# Redesigning a minibinder for a DUF6714 family protein, mutation by mutation

The target is a DUF6714 family protein from Verrucomicrobium.

Target sequence: MSSPSPERITEFRARSNDGVVMGDAEIPAPGEQRAQQIIEMIDAAFSRVTLGNGIGLHQAQGLDDYADERTCAALRAKDEKADWHRIDRNTLNACHSSLSFFDGEGMRFHLPAFLIASLLQDEDYGTIYRLTDLSSHNLEKFKLLDLAQRESVRCYIHHLTNSPDCRIKQKEAVQALAYWSLPAP

Starting binder sequence: MEEEVEALIELVDFIIEYAEENEGDIGNPIYIDLFFLLQNDPEFANLFQEAIKAMVEFEENEEDEELEEEVEELKDEIMEIFLEFLKERKKQ

A model of the two together, with the target as the first chain:
């Protein structure tokens, strides 16, 4: 498999950002430049991940809505399974509760989409709270992440918790950063 | 794994509470310095992981006085390094 394609991440960003492009004369603020570096890191770390047998995006939202197994199977049938870059912003917004209902494969496949959308939109879809919840139930969702994937998540958490707008309590942020700084158990 | 995460949380709480009690108000976010050492000092990171392992083993064998001493010695060593780092940061 080749390195991540710039076209794939460019398309995803356009879907997430309404296609607005900064002009050549604009210089990004330092925080925007940091966010762009983290986006590239996330894309590199997750670029080849597929859904496999994981829970799909609409499937997970169906679970939150108490849909029966037949309905959830129908929802999964239409979910993106091969390339998380194809998931658009409106779908992520409509399915933001899905972060609570993924299994390990589902989380590994969808997490990069939510991380990047969070960095581009200045709004929190609950992603930071999922990453800073150190309960064993929640952490099981991240067991499949490899070292590069974990490092990109750590950088994301560090970036958001250093923001003056951070809503995560300082102690919770430190505990989470310590966890994400160590190798997976 | 659940035991390791619980030990990690306990160790982080211990480090922060100890630093606040022993150095008072040091004027900067303690957690940034803890994170910096975990990322950039492999020997500190190894001590941190060894302490977590020892704490988990002690929880499984609470009568073992050697494990209790090992946990206390690792915590003391961690705090010696961490408090020294905080003091050097203040001088700068």

Every structure and every effect described here was computed, and none of it rests on a binding measurement.

1. The first mutant, V12I/F35E, changed one residue on the binder's helix 1 and one on helix 2, and it was expected to help. In the starting design, V12 touched only the target's Q175; I12, slightly larger, also reached V174 and A178. F35 had been lying against R154, H158 and L177. E35 stayed close to all three and added a salt bridge with R154 and a hydrogen bond to H158. A negative charge probably suits a spot beside an arginine better than a phenylalanine does, but the two mutations were made together, so neither can claim the gain alone. V12I/F35E became the reference.

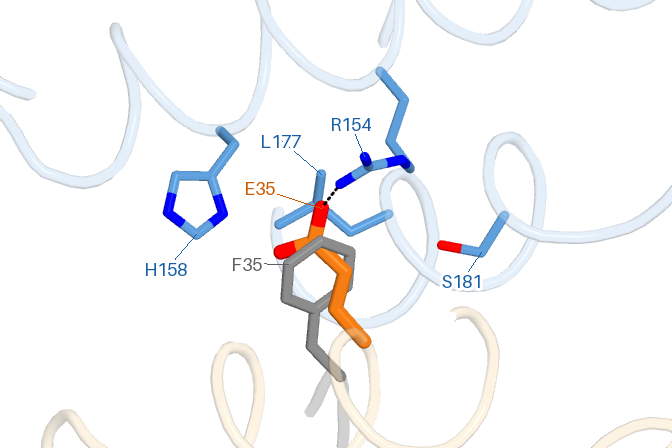
Close-up of F35E, with the old side chain in gray, the new one in orange and the target's R154, H158, L177 and S181 in blue. Only one of the repeated predictions is pictured each time, with dashes for its possible hydrogen bonds; only those that persist from model to model count as bonds in the text.

2. Next came Y31L, on helix 2, which was expected to make almost no difference. Y31 had hydrogen-bonded to the target's N162 and packed against N162, Q170, V174 and L177. L31 could not make that hydrogen bond and lost touch with N162 and L177, though it kept Q170 and V174 and picked up K171. The binder also shifted a little on the target, and several helix 1 contacts changed with it. Perhaps the greasy contacts that remained made up for the lost polar one. The reference stayed as it was.

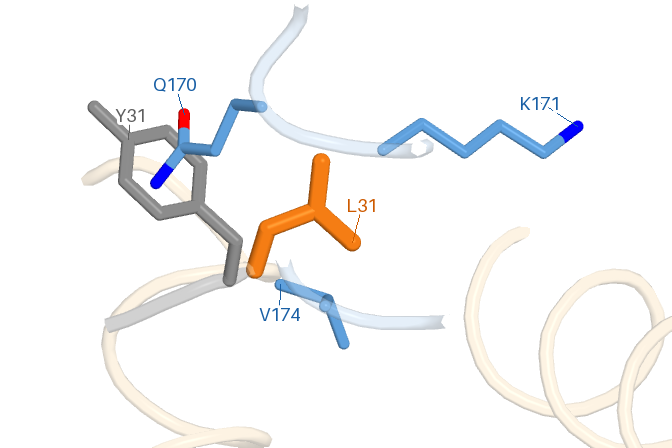
Close-up of Y31L, with the target's Q170, K171 and V174.

3. The mutant V5W/Q39L paired a change on helix 1 with one on helix 2, and it was expected to hurt badly. V5 had sat against the target's L134 and L139, while Q39 had hydrogen-bonded to R154 and rested on R154 and S181. With both residues replaced, the model no longer settled on a trustworthy way for the binder to dock, so the new side chains have no contacts worth reading. Tryptophan is far bulkier than valine and may not have fitted, but this mutant cannot separate that from the loss of Q39. The reference did not change.

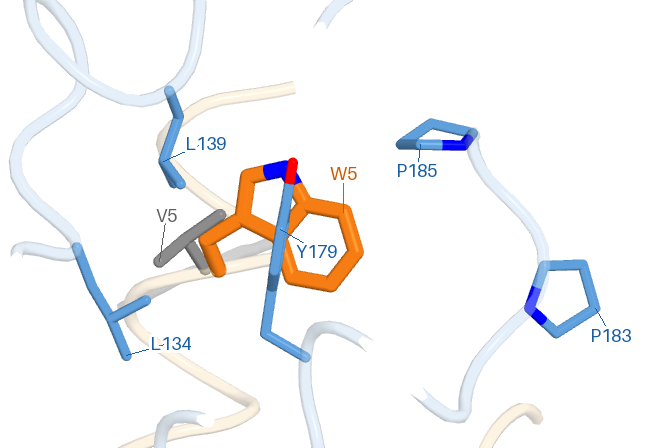
Close-up of V5W, with the target's L134, L139, Y179, P183 and P185.

4. I12M revisited a helix 1 position already altered in the first mutant, and it was expected to leave binding about where it was. M12 touched the same three target residues as I12: V174, Q175 and A178. Both side chains are hydrophobic and similar in size, which probably explains the even result. Around them the pose moved slightly: V5 lost L139, and Y31 gave up N162 and L177 while gaining K171. The reference was kept.

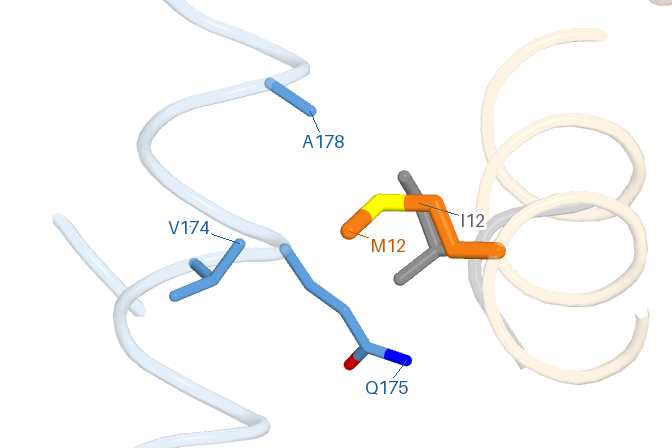
Close-up of I12M, with the target's V174, Q175 and A178.

5. I52V trimmed a helix 3 side chain by one carbon, and it was expected to help. I52 had only grazed the target's L182, and V52 had no lasting contact with the target at all. The binder shifted slightly: L8 gained Q175, Y31 gained K171 and I32 gained Q170, while V5, I9 and I12 each lost a contact. With gains and losses so mixed, the contacts do not really explain the improvement. I52V joined the reference.

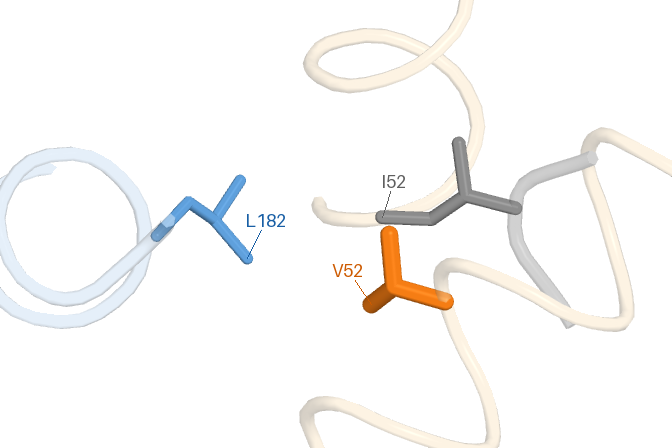
Close-up of I52V, with the target's L182.

6. E4T, near the start of helix 1, was expected to help. E4 had come only marginally within reach of the target's L182, and T4 did no more. The one other change was that Q39 no longer packed against H158. Removing a negative charge that had no partner beside a hydrophobic leucine may have been enough, though the contacts offer little direct support. E4T was carried forward into the reference.

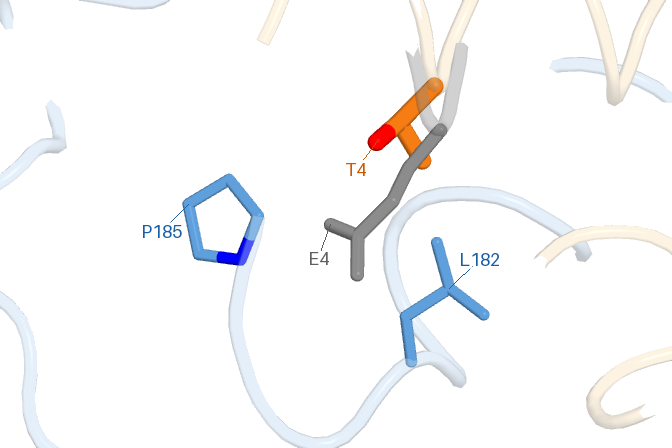
Close-up of E4T, with the target's L182 and P185.

7. M1S/Q39M altered the binder's first residue and a central position on helix 2, and it was expected to hurt. M1 had rested on the target's L139 and P185, and the small, polar S1 held on to neither. Q39 had hydrogen-bonded to R154 and S181 while packing on L177; M39 lay against R154 and H158 without any hydrogen bond. Methionine's side chain cannot replace those polar links, which may be part of the cost, but the loss at M1 came at the same time. The reference stood.

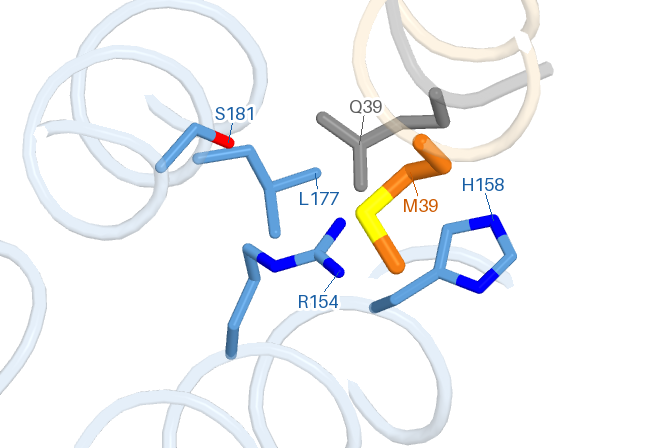
Close-up of Q39M, with the target's R154, H158, L177 and S181.

8. L34M, on helix 2, was a modest swap of one hydrophobic residue for another, and it was expected to hurt. L34 had packed against the target's V174, and M34 did the same. Nearby, E35 lost its own contact with V174 while Q39 gained one with H158. Nothing in these contacts clearly accounts for the setback. The reference remained in place.

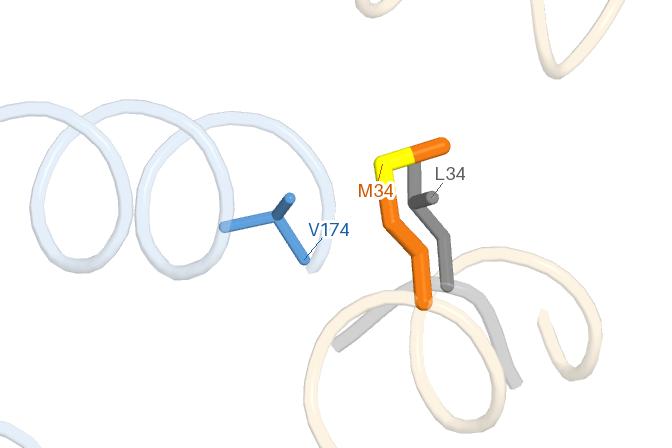
Close-up of L34M, with the target's V174.

9. F48R put a long, positively charged side chain on helix 3, and it was expected to hurt badly. F48 had packed against the target's A178. With R48, the model lost any dependable docked arrangement. A likely reason is that a charged arginine gains little from a small, nonpolar alanine, where a phenylalanine can bury itself. The reference was unchanged.

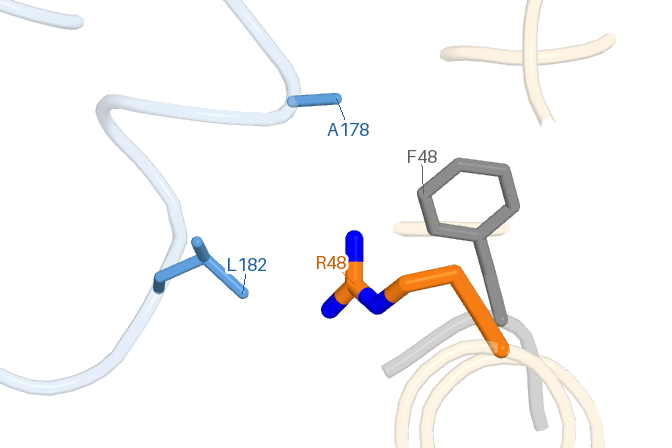
Close-up of F48R, with the target's A178 and L182.

10. D13T/Q39L combined a helix 1 mutation with one on helix 2, and it was expected to hurt. D13 had formed a salt bridge with the target's K171, and the uncharged T13 made no lasting contact. Q39's hydrogen bonds to R154 and S181 disappeared as well, leaving L39 packed on R154 and H158. Both changes swapped a polar partnership for something less specific, which probably explains the result, but their shares cannot be told apart. The reference carried on unaltered.

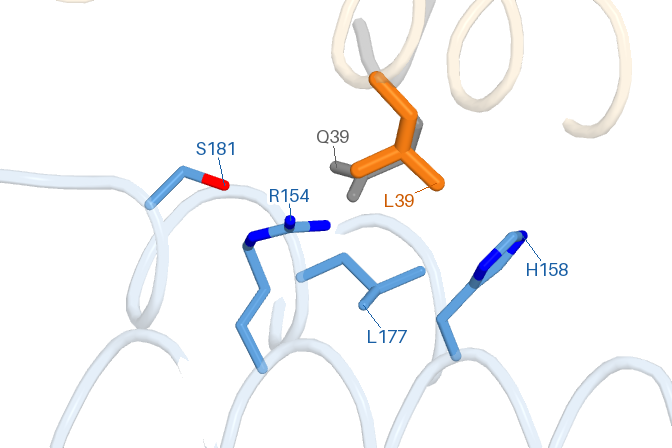
Close-up of Q39L, with the target's R154, H158, L177 and S181.

11. F48L returned to helix 3 with a hydrophobic replacement this time, and it was expected to hurt badly. Where F48 had packed on the target's A178, L48 kept no steady hold on the target. Elsewhere, V5, I9 and I12 each gained a contact, but L8 lost Q175, I32 lost Q170 and E35 lost its hydrogen bond to N162. Being hydrophobic was evidently not enough here; the size or aromatic ring of phenylalanine seems to matter too. The reference held.

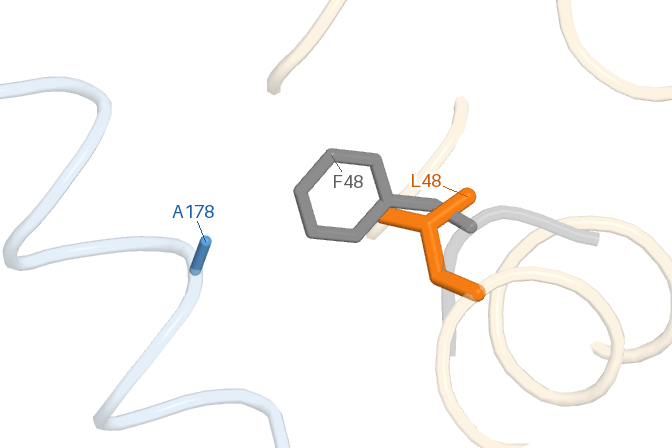
Close-up of F48L, with the target's A178.

12. Q39T changed the helix 2 glutamine by itself, and it was expected to hurt. Q39 had hydrogen-bonded to the target's R154 and S181 and packed on L177. T39 barely came near R154 and H158. E35 gained a hydrogen bond to H158, while M1 lost its contact with P185. Threonine is polar but shorter, so it probably could not reach the same partners. Because nothing else was mutated, this is the cleanest evidence that Q39 itself matters. The reference was retained.

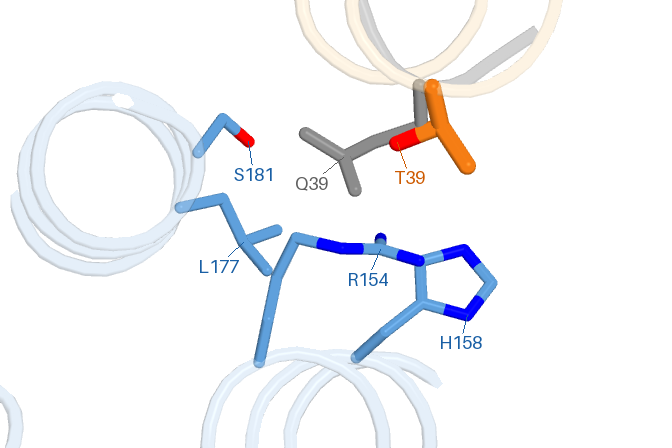
Close-up of Q39T, with the target's R154, H158, L177 and S181.

13. E35Y replaced the helix 2 glutamate introduced in the first mutant, and it was expected to hurt badly. E35 had hydrogen-bonded to the target's N162 and packed on V174 and L177. Y35 kept both packing contacts, added H158 and formed a hydrogen bond to R154, but lost the one to N162. Its neighbor L34 also came away from V174, and I12 did too. Tyrosine's greater bulk and lack of negative charge may both have counted against it, despite its new contacts. The reference stayed put.

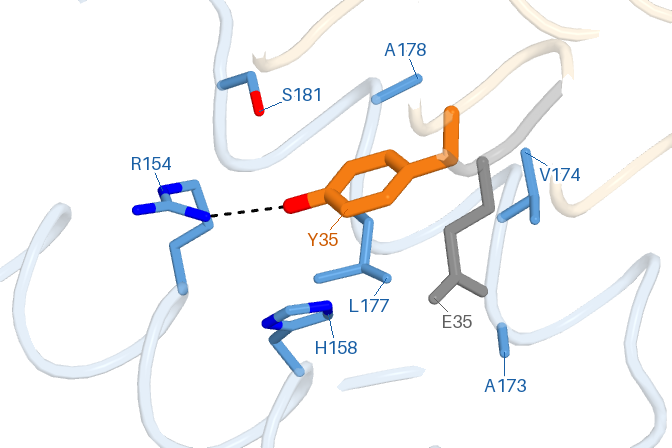
Close-up of E35Y, with the target's R154, H158, A173, V174, L177, A178 and S181.

14. V5A/K53Y shrank a helix 1 side chain and placed an aromatic one on helix 3, and it was expected to help. V5 had packed on the target's L134 and Y179; A5 kept only Y179. K53 had made no steady contact, whereas Y53 packed against P183 and hydrogen-bonded to the backbone of A184. M1, T4 and L8 also picked up K143, P185 and L182 respectively. Tyrosine's flat ring commonly packs well against proline, so Y53 is a plausible source of the gain, but the pairing leaves that unproven. V5A/K53Y became the reference.

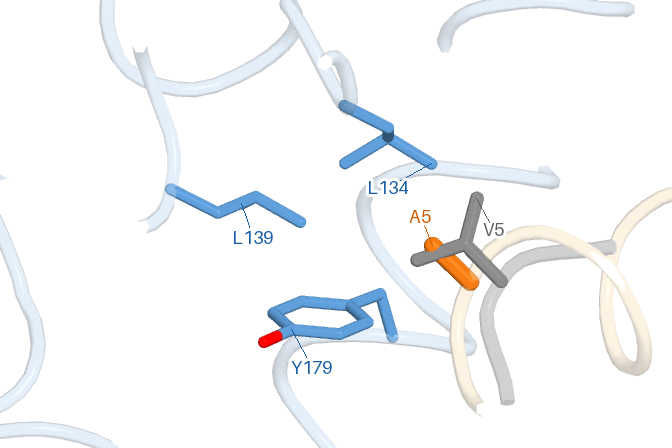
Close-up of V5A, with the target's L134, L139 and Y179.

15. L8A/L34M touched helix 1 and helix 2 together, and it was expected to hurt. L8 had packed on the target's Q175, A178, Y179 and L182, and the much smaller A8 held none of them. M34 still packed on V174, just as L34 had. Losing so much hydrophobic contact at position 8 probably did harm, but L34M had already looked unfavorable alone, so the blame is shared. The reference was not replaced.

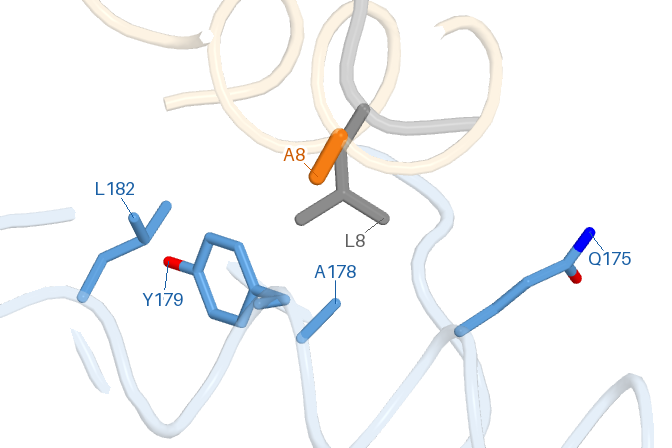
Close-up of L8A, with the target's Q175, A178, Y179 and L182.

16. E2L/I32T made one helix 1 residue hydrophobic and one helix 2 residue polar, and it was expected to change very little. E2 had packed on the target's S136, and L2 made no steady contact. I32 had packed on Q170, which T32 barely reached. M1 also lost K143. Each original residue had touched just one target residue, which may be why losing those contacts cost so little. The reference remained the V5A/K53Y design.

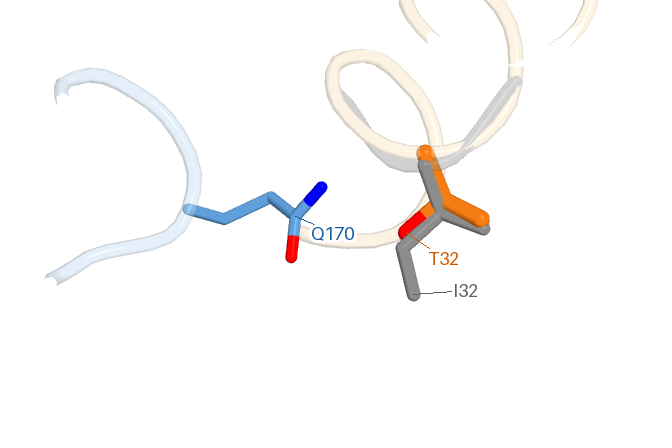
Close-up of I32T, with the target's Q170.

The best design overall was therefore the one reached with V5A/K53Y, which also carries V12I, F35E, I52V and E4T. It was predicted to be a far better binder than the starting design.

Best design sequence: MEETAEALIELIDFIIEYAEENEGDIGNPIYIDLEFLLQNDPEFANLFQEAVYAMVEFEENEEDEELEEEVEELKDEIMEIFLEFLKERKKQ

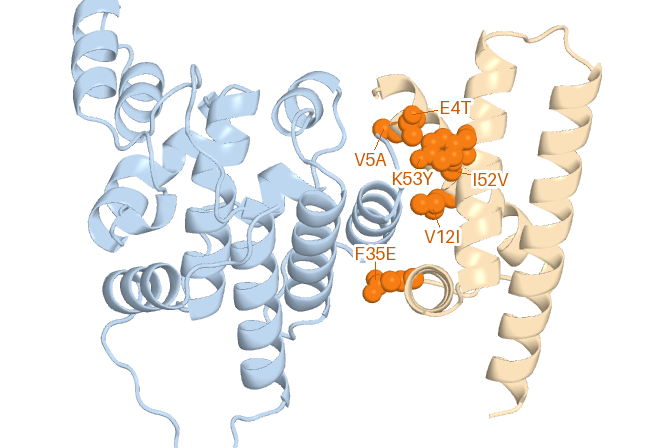
The whole complex, with the target in pale blue, the binder in pale orange and the side chains that differ from the start shown as orange spheres.

**What this target wants from a binder**

The predictions favor a binder that mixes hydrophobic packing with a few well-placed polar groups. The clearest demand is at position 48, where a phenylalanine faces the target's A178: both arginine and leucine were expected to hurt badly there, so a large aromatic side chain looks best.

On helix 2, position 39 favors glutamine, which hydrogen-bonds to R154 and S181. Threonine was expected to hurt on its own, and methionine and leucine fared poorly too, though always alongside another mutation. Position 35 favors glutamate over tyrosine, and probably over phenylalanine. Position 34 favors leucine over methionine, for reasons the contacts do not show.

Helix 1 supplies hydrophobic side chains at positions 8, 9 and 12, facing L134, V174, Q175, A178, Y179 and L182. Position 12 accepts isoleucine or methionine. L8 and D13, the latter paired with K171, look worth keeping, but each was tested only with a second mutation. At position 5, a small residue seems safer than tryptophan. Tyrosine at position 53, near P183 and A184, is promising on the same cautious terms.

Positions 2, 31 and 32 appear more forgiving. What the predictions advise against is charge at position 48, giving up the polar groups at 35 and 39, and judging a mutation by its new contacts alone: Y35 gained several and was still expected to bind much worse.